Q: An arginine sits among the glutamates on one helix of the target, phosphatase NudJ. What does such an acidic site want from a 69-residue minibinder?

The target: MNKRWTPHATVATIVVRDDRFLMVEELSGGEAVFNQPAGHIEAGETVEAAAIRETLEETGWHVAITGLLGLYTYTAPANGITYHRYCLIGEATNHDPNAELDEGIIGPQWLTIEELRASKRLRSPMVLTCAEDYISGRHYPLDIITEHP

The starting binder: SPNLSPRQRAALAQAEAMYKARKVLRREFYKEFLELVGKDPEAIKALIKKYLEAGVSSEYTLRFVERFQ

Folding the sequences together gives this model.
């Protein structure tokens, strides 16, 4: 039984193709917002497996994880939940246009950094922060993450 | 078929297995939820608890409750 405060462990994935970021348009509190493909890491799931799964569930895109962008902490003002976000870098490999997407997902969009900077509908400050960090050249090799049995 | 590392192959395999398993559970939840919507709020709470224990996230189940109430 959990008697201690814990953060929410999550992943998000930066996927860039032709200078455009793979984004998810989704309903949040009755509003359509943009986020990277993102979600909770489940029990027994590696960080990279969670990133691949969430991207597939929310966009229908298959990705291969090539690196880590960074680790981010954000406490959402609306609910007070603290997120520890592993932001991965992935390469899009294949798209299933017939994939059944998760409930509440409007669909994927490929947006430029200029469109992200101009948007008033980003889900959180972390969305633009992660995109800008990618543009700055931040990249860590995937082996910085070690999974011990 | 690109030259994926063993680590990348393992991550893809785990992700695919998790993806398929979660879709089955979500479809089962959806069927049971539709039988209860508009009828019995306490049964819906019990259904959500059942599927949380089976591995369907609370975020997924709550989105259904919000959409249909």
């Amino acid at each position: 039984m959990n008697k201690r405060w814990t953060p929410h462990a999550t992943v998000a994935t930066i996927v860039v193709r032709d200078d455009r970021f793979l984004m998810v348009e989704e309903l949040s509190g009755g509003e359509a917002v943009f986020n990277q493909p993102a979600g909770h890491i489940e029990a027994g799931e590696t960080v990279e497996a969670a990133a691949i799964r969430e991207t597939l569930e929310e966009t229908g895109w298959h990705v291969a994880i090539t690196g880590l962008l960074g680790l981010y902490t954000y406490t959402a003002p609306a609910n007070g939940i603290t997120y520890h976000r592993y932001c991965l870098i992935g390469e899009a490999t294949n798209h299933d246009p017939n994939a059944e997407l998760d409930e509440g997902i409007i669909g994927p969009q490929w947006l430029t950094i200029e469109e992200l900077r101009a948007s008033k509908r980003l889900r959180s400050p972390m969305v633009l922060t992660c995109a800008e960090d990618y543009i700055s050249g931040r990249h860590y090799p995937l082996d910085i993450i070690t999974e011990h049995p | 078929s690109p030259n994926l590392s063993p680590r990348q192959r393992a991550a893809l395999a785990q992700a695919e297995a998790m993806y398929k398993a979660r879709k089955v559970l979500r479809r089962e939840f959806y069927k049971e939820f539709l039988e209860l919507v508009g009828k019995d709020p306490e049964a819906i709470k019990a259904l959500i608890k059942k599927y949380l224990e089976a591995g369907v996230s609370s975020e997924y189940t709550l989105r259904f409750v919000e959409r249909f109430q």

A: Each mutant can be compared with the parent, meaning the best design so far. Every structure and binding outcome here comes from computation rather than experiment.

Q: Binder A15, in helix 1, rests against target A49, I52 and R53. Binder R63, in helix 3, forms a salt bridge with target E26 and contacts E103. If A15Q and R63K are the only differences, does predicted binding stay the same?

A: No, it falls sharply, and no reliable bound arrangement emerges. Glutamine may crowd the target helix, but either mutation could be responsible.

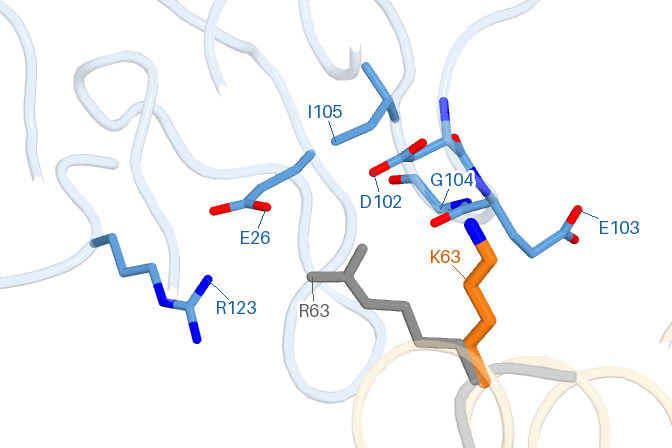
R63K overlaid on the parent's pose, with the old side chain gray, the new one orange and target residues, including E26, E103 and R123, blue. These views use one predicted model apiece and draw its polar contacts as dashes; some don't hold up in repeat predictions, and the text doesn't count them.

Q: Would A15L alone, enlarging that alanine against the target helix, improve on the parent?

A: No, it is a large predicted setback, again without a trustworthy pose. Leucine keeps the position nonpolar, so size is the likely problem: there seems to be room for little more than a methyl group.

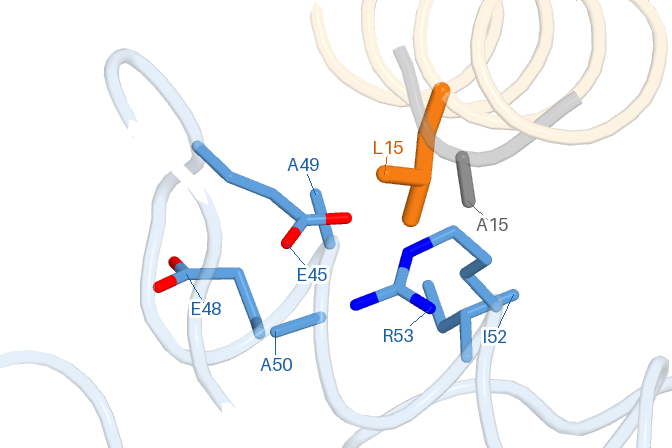
A15L overlaid on the parent's pose, beside target A49, I52 and R53.

Q: Binder E59 hydrogen-bonds to target H40. Does E59H, together with A15F, leave binding unchanged?

A: No, predicted binding drops steeply, and the binder cannot be placed with confidence. An oversized residue at 15 would fit the leucine result, though the effect of E59H is not separable.

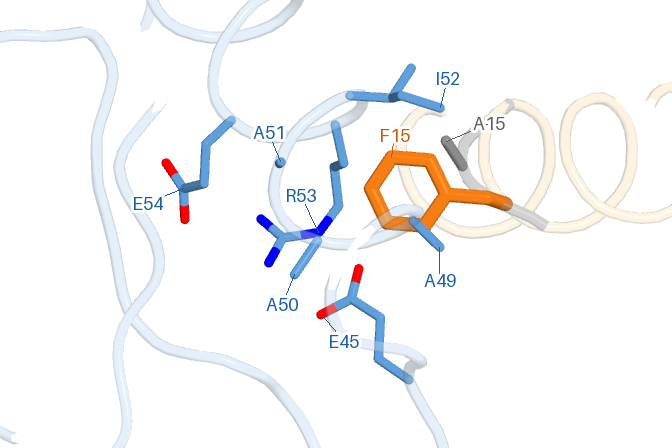
A15F overlaid on the parent's pose, near target A49, I52 and R53.

Q: Binder F64 lies against target E103. With F64Y as the only difference, does binding remain the same?

A: Yes, it is predicted to stay about level. Tyrosine keeps that contact, and binder R63 picks up one with target G104. The added hydroxyl apparently offers little, and the starting design remains the parent.

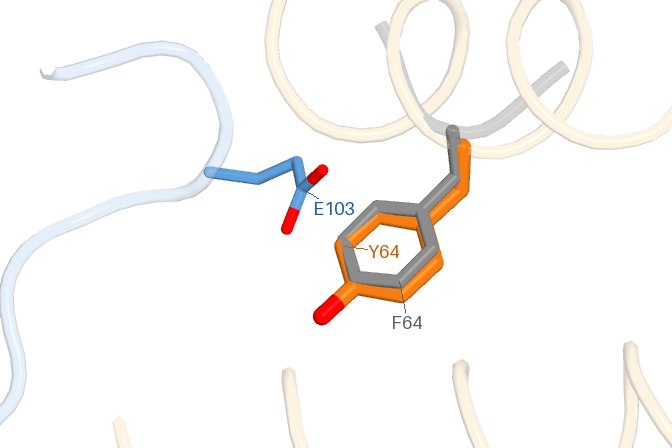
F64Y beside target E103.

Q: Binder Q14 hydrogen-bonds to target G44 and T46 and touches E45 and A49. Would switching to Q14E be an improvement?

A: No, it is modelled as a lateral change. Glutamate still bonds to T46 and touches A49, but loses G44 and E45, while binder M18 leaves target E42. The retained contacts may be enough to accommodate the charge.

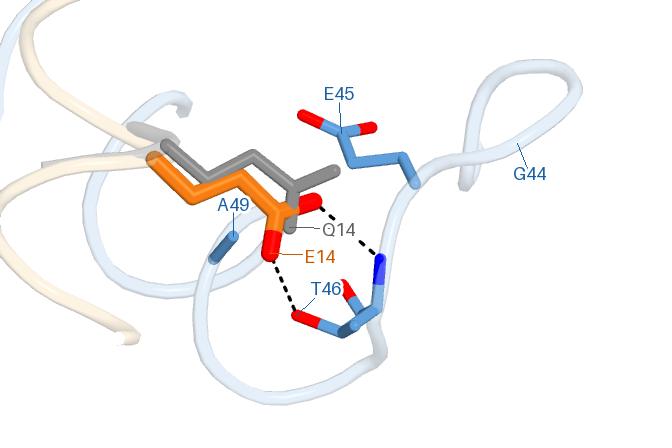
Q14E with target G44, E45, T46 and A49.

Q: Binder R67 leans on target E103 and forms a salt bridge with it. Does R67L leave binding unchanged?

A: Yes, essentially, in the prediction. Leucine still lies against E103 without pairing with its charge, which suggests that this salt bridge contributes little.

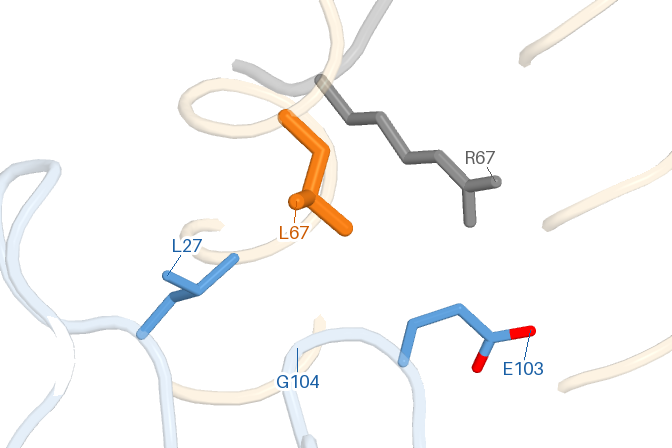
R67L near target L27, E103 and G104.

Q: Binder Y60, in helix 3, only grazes target E103. If Y60A is the sole change, does binding stay the same?

A: No, predicted binding increases, and this mutant becomes the parent. Alanine meets target D102, while binder R63 gains a hydrogen bond to the backbone of target L27 and contact with G104. Removing the ring may let helix 3 settle closer to the target loop. That apparently outweighs losing binder K23's bond to target E100, R26's bridge to target E57 and R67's packing against target E103.

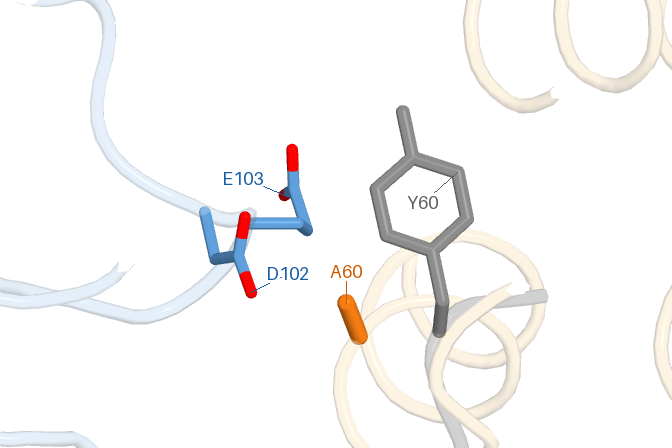
Y60A beside target D102 and E103.

Q: Binder A11 sits against target E48. Would A11W improve on this new parent?

A: No, the prediction is a setback. Tryptophan touches target E48 and L142, but binder R7 loses its salt bridge to E48, its contact with L142 and its bond to the backbone of target I145. The bulky ring probably displaces a useful neighbour.

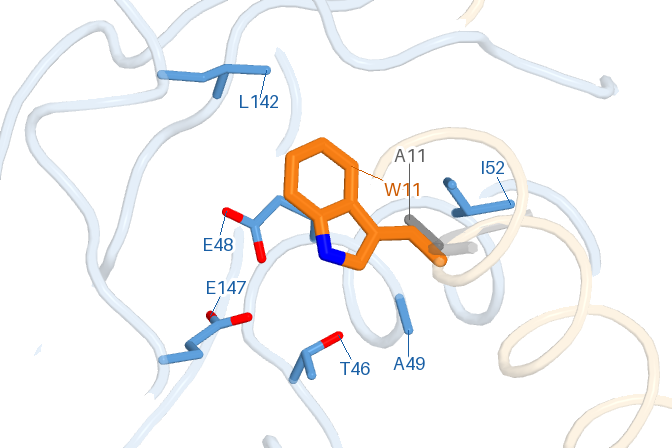
A11W among target E48, A49, I52 and L142.

Q: Binder A15 still faces target A49, I52 and R53. With Y60A in place, does A15L leave binding unchanged?

A: No, computed binding goes far down, with no dependable pose. Trimming helix 3 seems to do nothing for the tight fit on helix 1.

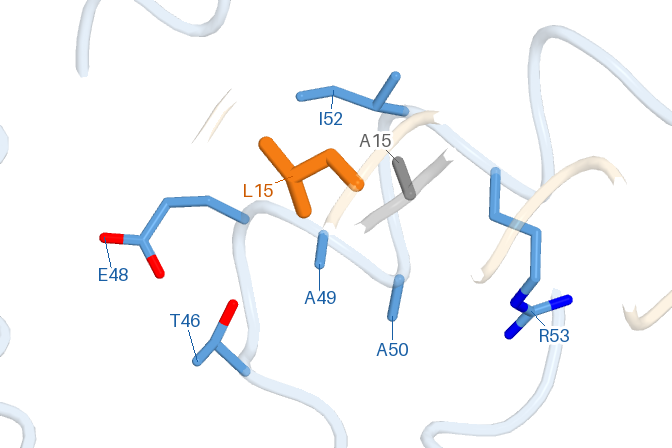
A15L overlaid on the Y60A parent's pose, beside target A49, I52 and R53.

Q: Binder R22 lies against the target's arginine R53 and forms salt bridges with target E42 and E57. If R22E is the only difference, does binding hold steady?

A: No, a large decrease is predicted. The bridges vanish, the new glutamate sits near the like charge of E57, and binder M18 loses contact with target E42 and R53. The acids appear to dictate the preferred charge here, despite the nearby arginine.

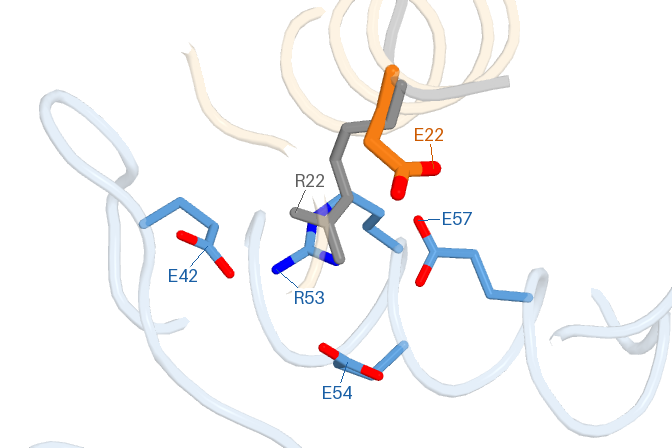
R22E with target E42, R53, E54 and E57.

Q: Binder R26 pairs with target D102, and binder Y30 just brushes target E103. Would swapping the parent for the R26F, Y30K mutant help?

A: Yes, it is a predicted improvement, and both mutations join Y60A in the parent. F26 rests on E103, while K30 still hardly reaches it. Binder Y19 and K23 gain hydrogen bonds to the backbone of target E100, though binder L12 eases off target I52. A better fit along the loop may repay the lost salt bridge, but neither mutation can take the credit alone.

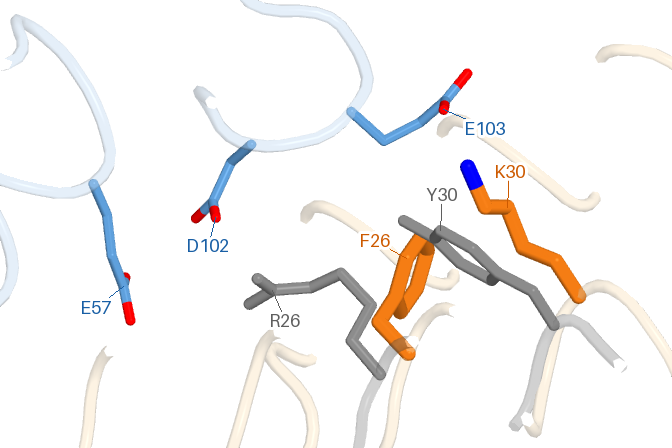
R26F and Y30K near target E57, D102 and E103.

Q: Back at binder A11, against target E48, does A11V leave binding unchanged?

A: Yes, the prediction is about the same. Valine touches target E48 and A49 and seems small enough to leave binder R7 undisturbed. The parent keeps alanine.

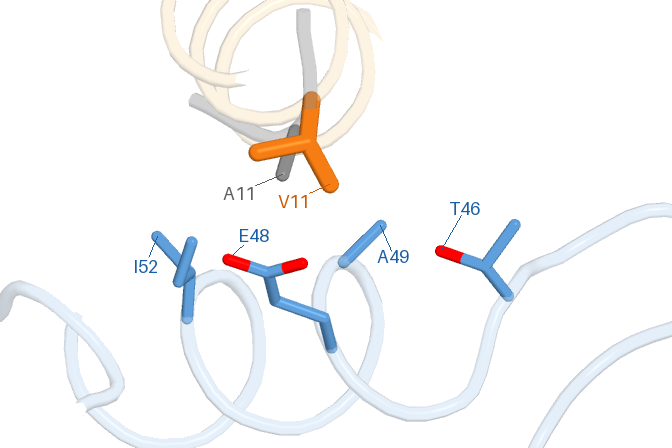
A11V beside target T46, E48, A49 and I52.

Q: Suppose A11F replaces that alanine, and F26K replaces the ring resting on target E103. Does binding remain the same?

A: No, it is predicted to be far weaker. F11 touches target E48, K26 forms salt bridges with target E57 and D102, and binder K30 pairs with E103. However, binder Y19 and K23 lose their bonds to the backbone of target E100. Bulk at 11, loss of the ring at 26, or both could be to blame, and the extra salt bridges do not compensate.

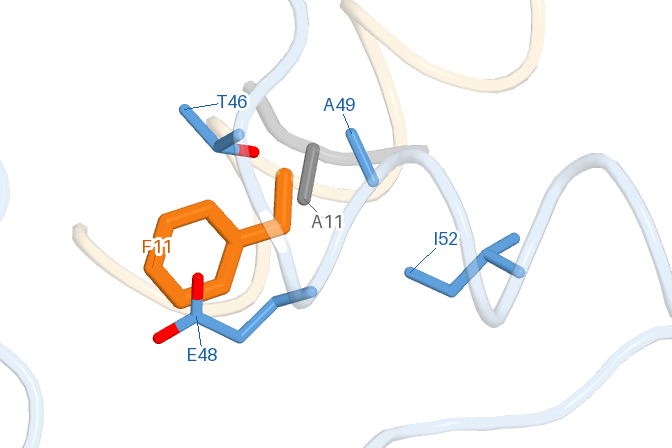
A11F beside target T46, E48, A49 and I52.

Q: Binder R67 still has its salt bridge to target E103. Would reversing the charge with R67E improve the design?

A: No, it is a sideways step in the prediction, so the parent stands. Glutamate sits near the like charge of E103, but binder K30 now pairs with E103, perhaps offsetting that. As with leucine, the arginine looks dispensable.

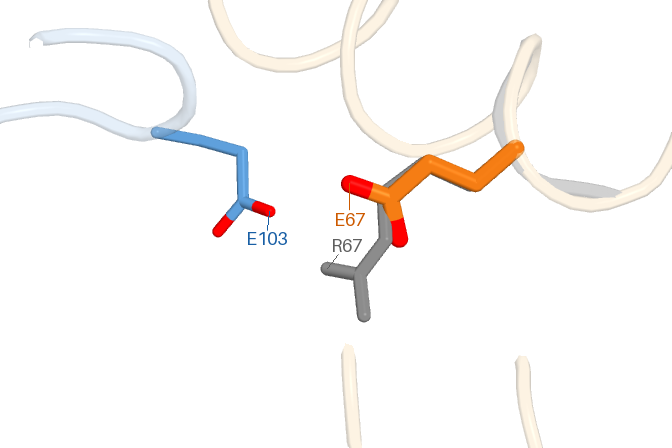
R67E beside target E103.

Q: In this parent, binder Q8 makes only glancing contact with target E48, A64 and I65. Does Q8Y leave binding unchanged?

A: Yes, predicted binding is much the same, and the mutation is not kept. Tyrosine lies against target I52 and A64, binder P2 also reaches A64, and binder A11 meets target A49. The contacts do not explain why this brings no gain.

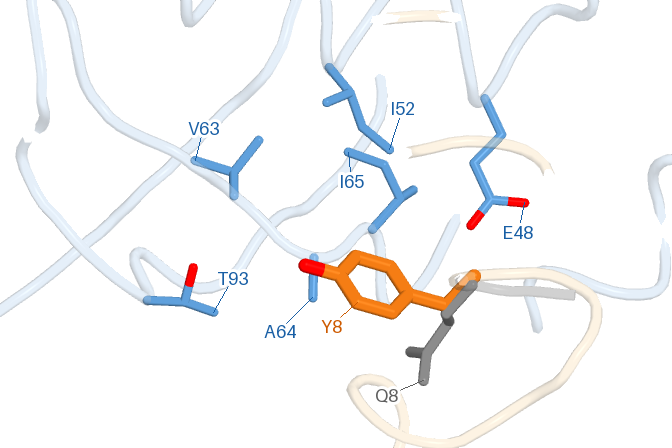
Q8Y among target E48, I52, A64 and I65.

Q: Binder L12 skims target I52 and H62, and binder E16 hydrogen-bonds to that histidine. If L12F and E16P are the only differences, does binding stay the same?

A: No, it is predicted to decrease. F12 settles against target H62 and V63, while P16 loses the hydrogen bond and scarcely reaches target L56. Proline lacks the backbone NH that a helix relies on, so it may distort helix 1, although the two effects cannot be separated.

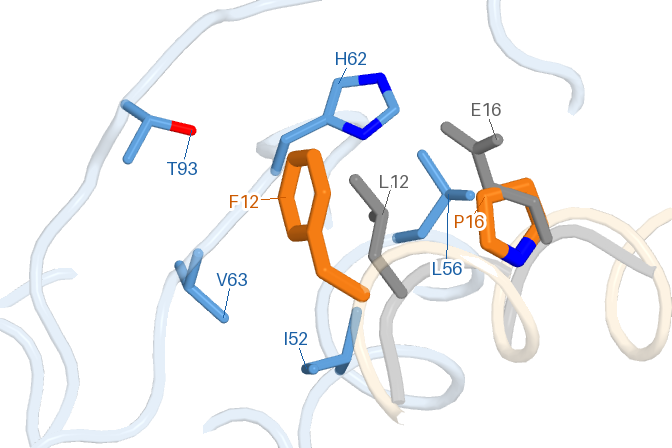
L12F and E16P near target I52, L56, H62 and V63.

Q: Which design ranks best overall?

A: The one carrying R26F, Y30K and Y60A, which is predicted to bind far better than the start and has a confidently modelled interface.

Its sequence: SPNLSPRQRAALAQAEAMYKARKVLFREFKKEFLELVGKDPEAIKALIKKYLEAGVSSEATLRFVERFQ

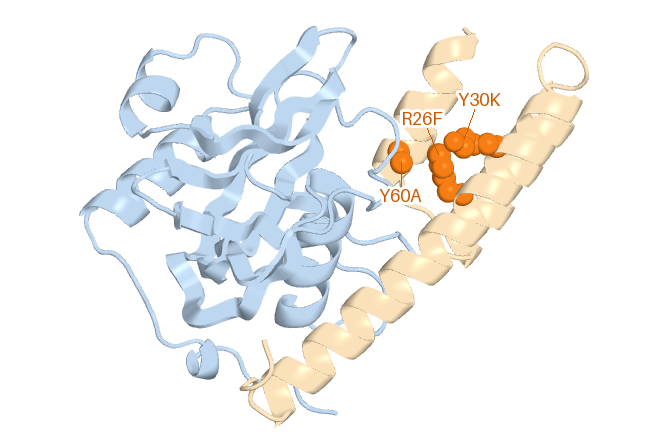
The whole final complex, with the target pale blue, the binder pale orange and the side chains of R26F, Y30K and Y60A as orange spheres.

Q: So what does this target want from a binder?

A: On helix 1, the predictions favor a tiny side chain at 15, against target A49, I52 and R53, and arginine at 22, bridging target E42 and E57. Position 11 suits alanine or valine, leaving binder R7 room to reach target E48.

Along the target loop from E100 to G104, they favor phenylalanine at 26 together with lysine at 30, with binder Y19 and K23 bonding to the loop's backbone. They also favor alanine at 60, with binder R63 reaching the loop and target E26.

They argue against bulk at 15, tryptophan at 11 and an acid at 22, and less certainly against proline at 16. Positions 8, 14, 64 and 67 accept the mutations described without predicted gain. Acidic as the site is, close fit and a well-placed arginine appear to matter more than adding salt bridges.